# Side-chain recognition between a minibinder and GreB

GreB is a bacterial transcription elongation factor that helps rescue backtracked RNA polymerase. The site examined here combined an arginine-rich helical face with neighbouring loops and strands bearing hydrophobic side chains.

Target sequence: MKRSNYITRAGYERLDRELKYLWKDERPKVTKAVSEAAALGDRSENAEYIYGKKRLREIDRRVRFLNKRLEDLQIVYPEKQQEGKVFFGAWVKLIDEDDKEFTYRLVGVDEWDVKKGEISIDSPVARALIGKQVDDEVVVKTPEGERYLEVVEIWYK

Starting binder, with 63 residues and three helices: DEDEEYEEQLDEILESMGDKADYILLNGLPDKAESIFLDLYDELKKKYPDEVVEDAFNYVMGR

The binder's first helix ran from GreB Arg3 and Arg61, past Trp112 and Val114, to Tyr104 and Val125. Its third helix also met the target's Arg61 and Trp112.

All structures and binding outcomes were computational predictions rather than measurements. Each mutant was made from the best binder so far, the incumbent, and compared with it. Substitutions were carried forward only where stated.

## Leucine in place of Asp22, methionine in place of Leu26

Asp22 hydrogen-bonded to GreB Ser123 and the Val125 backbone. Leu26 rested on the target's Val125, its backbone bonding to Tyr104 and Arg147. The mutant underperformed in silico. No reliable binding geometry emerged, and the two effects could not be separated.

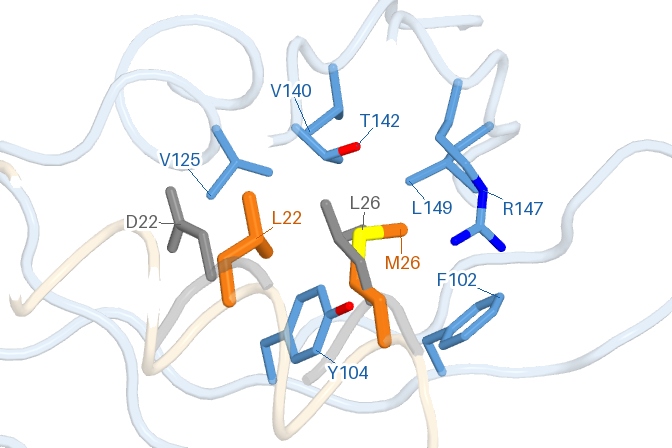
Met26 and Leu22 near GreB Tyr104, Val125 and Arg147, with old side chains gray, new ones orange and target residues blue. Dashes in these pictures mark polar contacts in a single prediction; a bond that most other predictions lack is treated as absent in the text.

## Glutamate in place of Leu14, alanine in place of Leu25

Leu14 grazed GreB Arg3, while Leu25 lay against GreB Tyr104, Val114 and Gly117. Predicted affinity fell steeply. The binder could not be placed with confidence, plausibly in part because alanine was too short to cover that hydrophobic patch.

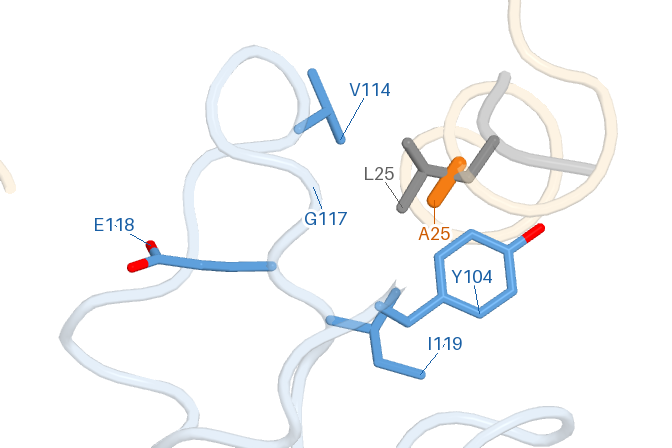
Alanine in place of Leu25, overlaid on the earlier pose near GreB Tyr104 and Val114.

## Arginine in place of Leu25, leucine in place of Ala33, tryptophan in place of Asn58

Leu25 covered the same patch, Ala33 brushed GreB Val114, and Asn58 had no lasting partner. This mutant came out far behind in the prediction, without a dependable pose. A charge on the nonpolar patch may have been costly, as may the added bulk elsewhere.

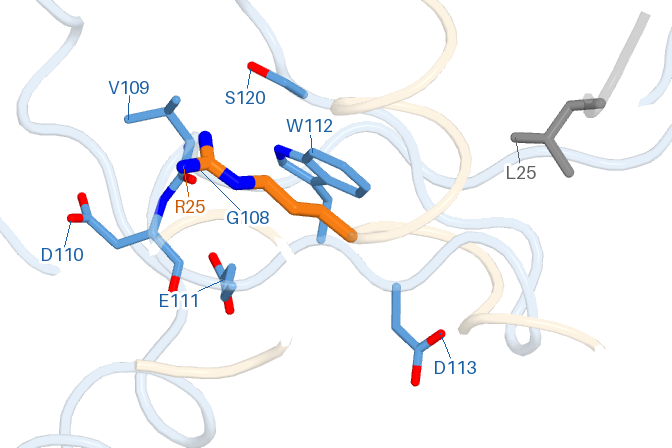
Arginine in place of Leu25, overlaid on the earlier pose with GreB Asp110 and Trp112.

## Tryptophan in place of Asp22, arginine in place of Gly62, tyrosine in place of Arg63

Asp22 bonded to GreB Ser123 and Val125, Gly62 made no steady contact, and Arg63 bonded to the backbone of GreB Trp112. The substitutions were expected to reduce affinity greatly. The geometry was uncertain, leaving crowding at position 22 and loss of the terminal arginine as possible causes.

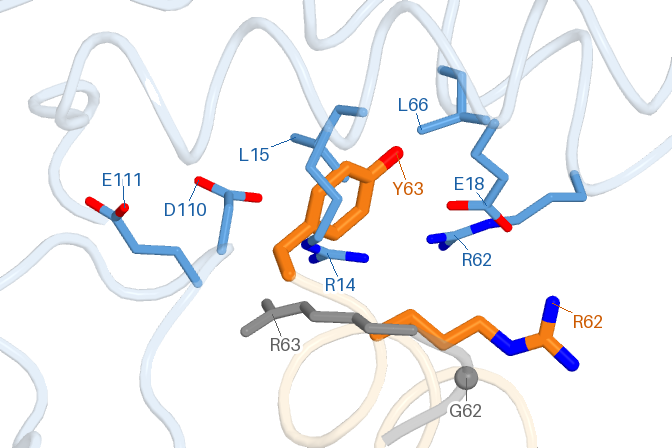
Tyr63 and Arg62, overlaid on the earlier pose near GreB Arg14, Arg62 and Asp110.

## Histidine in place of Leu26

Leu26 touched GreB Val125 from the end of the first helix. Changed here alone, the binder underperformed badly in silico and had no convincing pose. The polar imidazole ring was probably a poor match for a surface suited to an aliphatic chain.

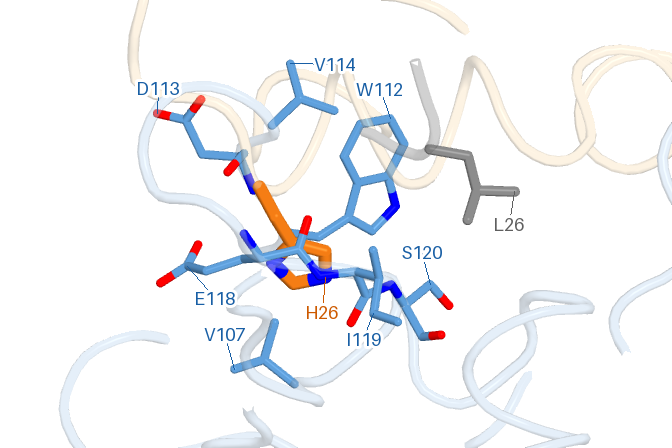
Histidine in place of Leu26, overlaid on the earlier pose with GreB Trp112, Val114 and Ile119.

## Tyrosine in place of Gly28

Gly28, in the loop after the first helix, only skimmed GreB Lys100 and Phe102. Predicted affinity dropped sharply, and no trustworthy complex resulted. Such marginal contacts did not explain the loss; the turn may have needed glycine's small size or backbone freedom.

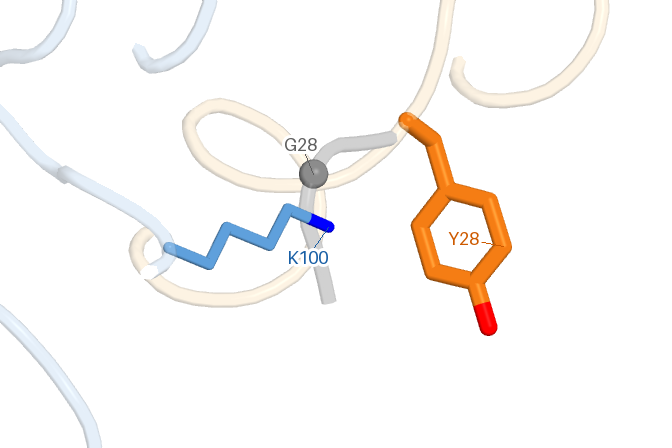
Tyrosine in place of Gly28, overlaid on the earlier pose near GreB Lys100.

## Methionine in place of Asp11

Asp11, on the first helix, formed a salt bridge with GreB Arg3 and a hydrogen bond to the target's Met1 backbone. The mutant came out far ahead in the prediction and became the incumbent.

Met11 nestled against GreB Arg3, Phe65 and Arg69. The binder's Glu8 and Glu15 now paired with that Arg3, while its Glu7 moved to GreB Lys68. A flexible nonpolar chain apparently suited the aromatic ring and arginine stems, with nearby acids satisfying the charge.

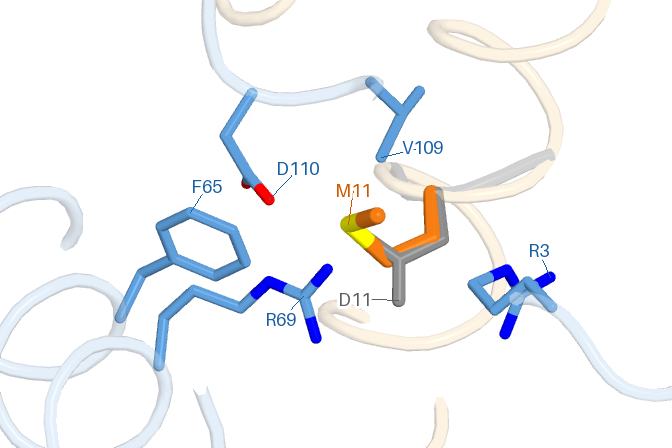
Methionine in place of Asp11 near GreB Arg3, Phe65 and Arg69, with the old binder superposed.

## Valine in place of Leu10, isoleucine in place of Leu25, tyrosine in place of Val60

Leu10 touched GreB Phe65, Leu25 the patch around GreB Val114, and Val60 the target's Trp112. Predicted affinity was essentially unchanged. Each new residue kept these partners, suggesting some tolerance of shape where a nonpolar surface was preserved.

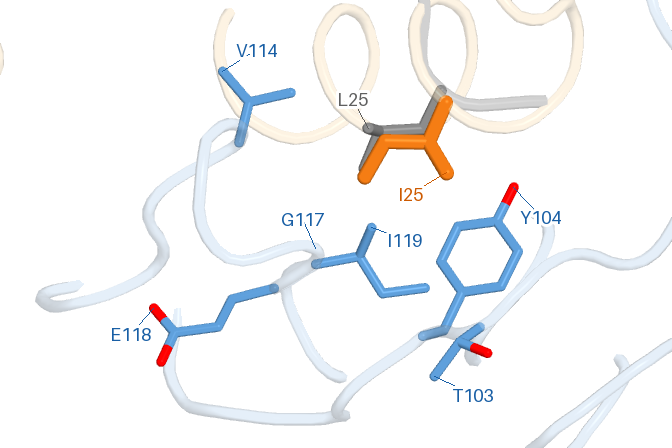
Isoleucine in place of Leu25, beside GreB Tyr104, Val114 and Gly117.

## Aspartate in place of Met11, phenylalanine in place of Leu26

Met11 lay among GreB Arg3, Phe65 and Arg69, and Leu26 now leaned on GreB Arg147 and Leu149. The mutant underperformed by a wide margin in silico. Phe26 additionally reached GreB Val125, Val140 and Thr142, but Asp11 offered only a salt bridge to GreB Arg3. Undoing the earlier gain could have accounted for the loss by itself.

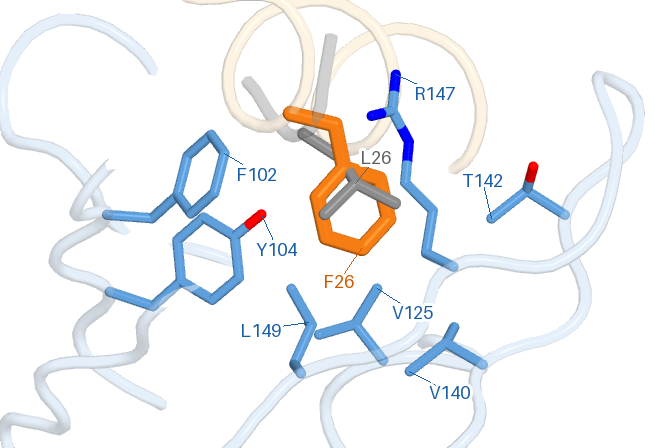
Phenylalanine in place of Leu26, among GreB Val125, Val140, Arg147 and Leu149.

## Aspartate in place of both Met11 and Glu51

Met11 occupied its niche by GreB Phe65, while Glu51, on the third helix, formed a salt bridge with GreB Arg61. Predicted affinity fell. The binder shifted, Asp11 paired with GreB Arg3, and Asp51 held GreB Arg61 only through a backbone hydrogen bond. Lost methionine packing was again a likely cause, leaving the role of Asp51 unclear.

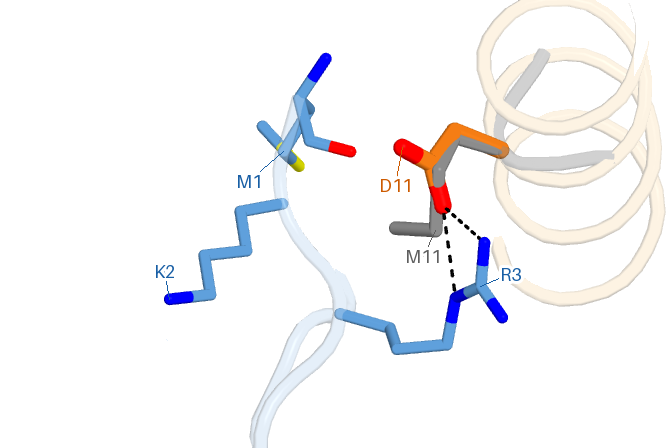
Aspartate in place of Met11 near GreB Met1, Lys2 and Arg3, with the old binder superposed.

## Leucine in place of Met61

Met61, on the third helix, had no persistent contact with GreB. The mutant finished about level with the incumbent in the prediction. Leucine found no partner either, consistent with a conservative exchange outside the interface.

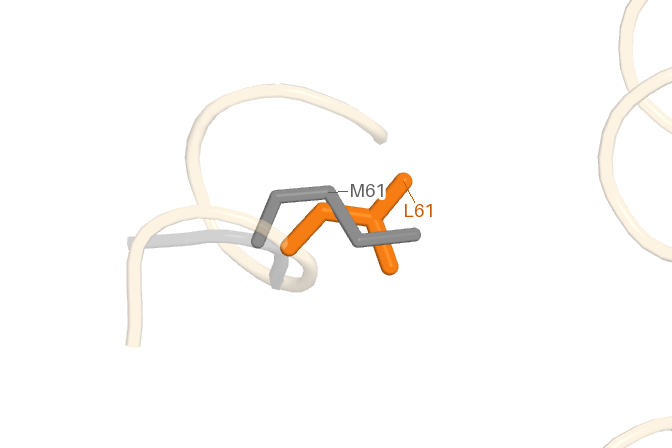
Leucine in place of Met61, with no target residue near enough to draw.

## Glutamine in place of both Asp3 and Gly18

On the first helix, Asp3 lightly touched GreB Arg64, and Gly18 grazed GreB Trp112 and Ser123. The pair came out behind in the prediction. Gln3 lay against GreB Arg64, and Gln18 bonded to GreB Ser120, but Glu8 and Glu15 lost their salt bridges to the target's Arg3. Filling the space beside the glycine may have nudged the helix away.

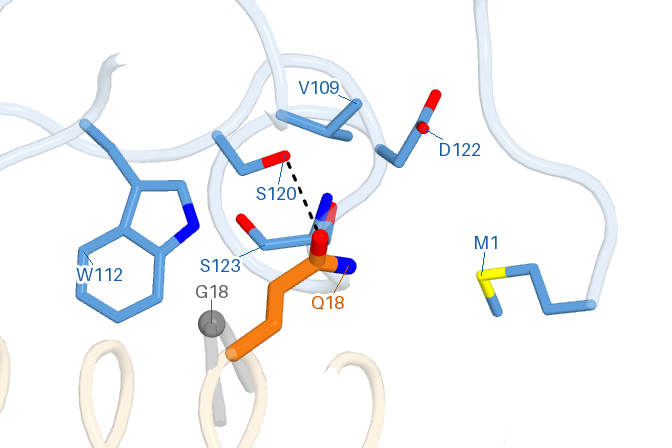
Glutamine in place of Gly18, near GreB Ser120, Asp122 and Ser123.

## Tryptophan in place of Val60

Val60 sat against GreB Trp112. This substitution was expected to reduce affinity. Trp60 kept that partner, but the binder's Arg63 lost a hydrogen bond to the backbone of GreB Val109 and its packing against Asp110. Since tyrosine had been tolerated here alongside other changes, the still larger indole may have displaced the binder's tail.

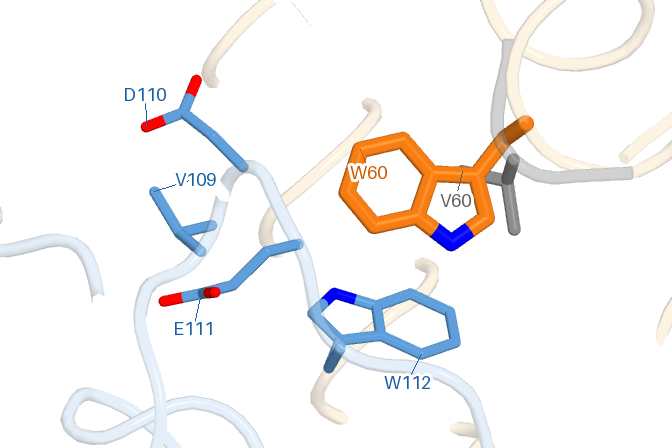
Tryptophan in place of Val60, beside GreB Val109, Asp110 and Trp112.

## Aspartate in place of Glu12, isoleucine in place of Tyr59

Glu12 scarcely reached GreB Arg3, and Tyr59 rested on GreB Arg62. The mutant outperformed the incumbent in silico, and both substitutions were carried forward with Met11. Asp12 formed a salt bridge with GreB Arg3, while Ile59 kept the tyrosine's partner. The shorter acid may have positioned its charge better, though neither substitution was tested alone.

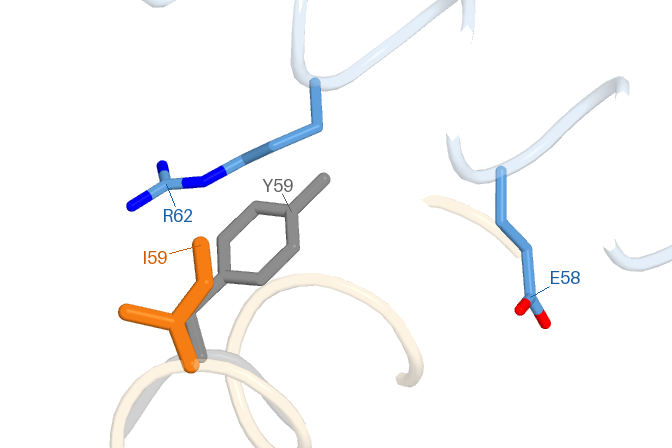
Isoleucine in place of Tyr59, beside GreB Glu58 and Arg62.

## Glycine in place of Tyr6, isoleucine in place of Glu7, valine in place of Arg63

Tyr6 lay on GreB Arg61, and Glu7 met GreB Phe65 and Lys68. Arg63 hydrogen-bonded to the target's backbone at Val109, Asp110 and Trp112. Predicted affinity plunged, and the pose became indeterminate. Valine could not reproduce arginine's side-chain hydrogen bonds, and glycine may have cost both packing and helix stability.

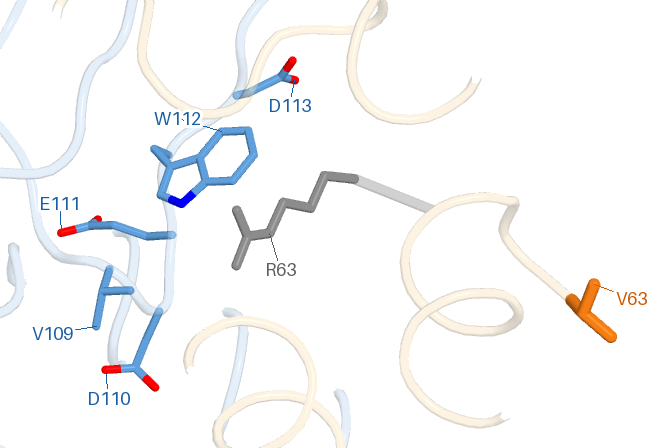
Valine in place of Arg63, overlaid on the earlier pose near GreB Val109, Asp110 and Trp112.

## Glycine in place of Asp12, glutamate in place of Leu26

Asp12 paired with GreB Arg3, and Leu26 pressed against GreB Arg147 and Leu149. In the prediction, this mutant fell far behind. The salt bridge vanished, and Glu26 retained only a backbone hydrogen bond to GreB Arg147. As with histidine, a polar group seemed ill suited to position 26, although the glycine may have shared the blame.

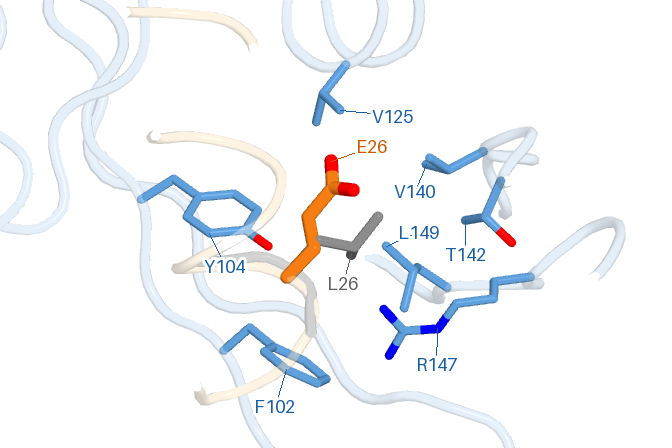
Glutamate in place of Leu26, near GreB Tyr104, Arg147 and Leu149.

## Isoleucine in place of Asp19, glutamate in place of Arg63

Asp19 touched GreB Pro124, while Arg63 held the target's loop from Val109 to Trp112. A large fall in predicted affinity followed, with no credible pose. Glutamate may have been repelled by GreB Asp110 and Glu111, but its effect was not separated from that of Ile19.

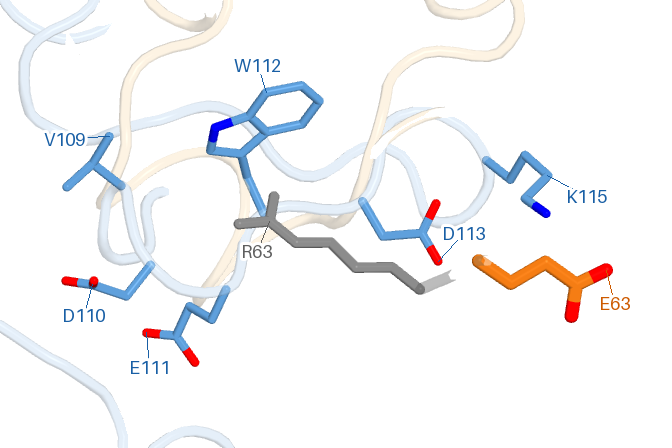
Glutamate in place of Arg63, overlaid on the earlier pose near GreB Asp110, Glu111 and Trp112.

## Tyrosine in place of both Glu7 and Leu10, alanine in place of Asp22

Glu7 paired with GreB Lys68 but lay near the target's like-charged Asp72. Both Glu7 and Leu10 touched GreB Phe65, and Asp22 bonded to GreB Ser123 and Val125. Predicted affinity rose, and the mutant became the incumbent.

Both tyrosines lay against GreB Phe65, with Tyr7 hydrogen-bonding to GreB Arg69 and Asp72, and Tyr10 to GreB Arg62. Ala22 fitted against the target's Ile119 and Val125, so the aspartate's hydrogen bonds were dispensable in this setting. Relief of repulsion and the tyrosines' combination of packing and bonding probably helped, but no single substitution could be credited.

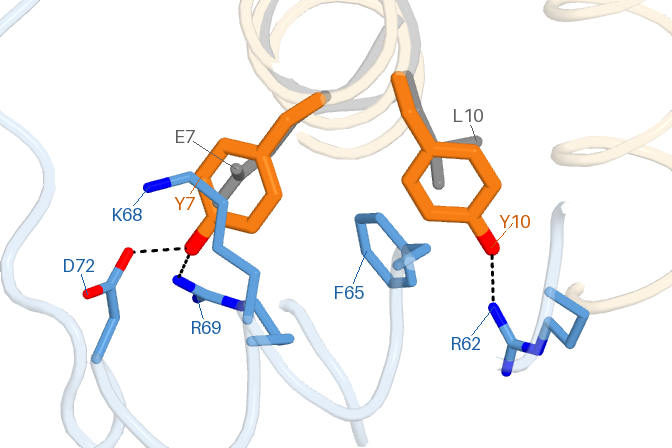
Tyrosine in place of Glu7 and Leu10, near GreB Arg62, Phe65, Arg69 and Asp72.

## The resulting binder

The best design carried Tyr7, Tyr10, Met11, Asp12, Ala22 and Ile59. It came out far ahead of the starting binder in the prediction, with a confidently modelled interface.

Final sequence: DEDEEYYEQYMDILESMGDKAAYILLNGLPDKAESIFLDLYDELKKKYPDEVVEDAFNIVMGR

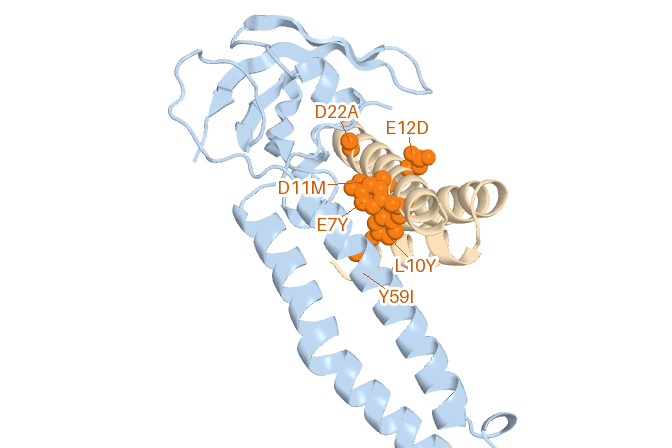
The final complex, with GreB pale blue, the binder pale orange and side chains differing from the start as orange spheres.

## What GreB asked of a binder

The predictions favored nonpolar packing around GreB Phe65, despite its basic surroundings. Methionine at binder position 11 gave the clearest evidence, with tyrosines at 7 and 10 supported only as part of a group. Acids served around this core, with binder positions 8, 12 and 15 facing GreB Arg3, and positions 51 and 55 facing GreB Arg61.

Further along, the favored binders had leucine or isoleucine at 25, leucine at 26 and a small residue at 22. They kept glycine at 18 and 28, a side chain smaller than tryptophan at 60, and Arg63 bonded to the backbone of the target's acidic loop.

The predictions argued against aspartate at 11, histidine at 26, tyrosine at 28 and tryptophan at 60. Less directly, from combined substitutions, they argued against charge at 25 or 26, shortening Leu25, adding bulk at 18 or 22, and removing Arg63.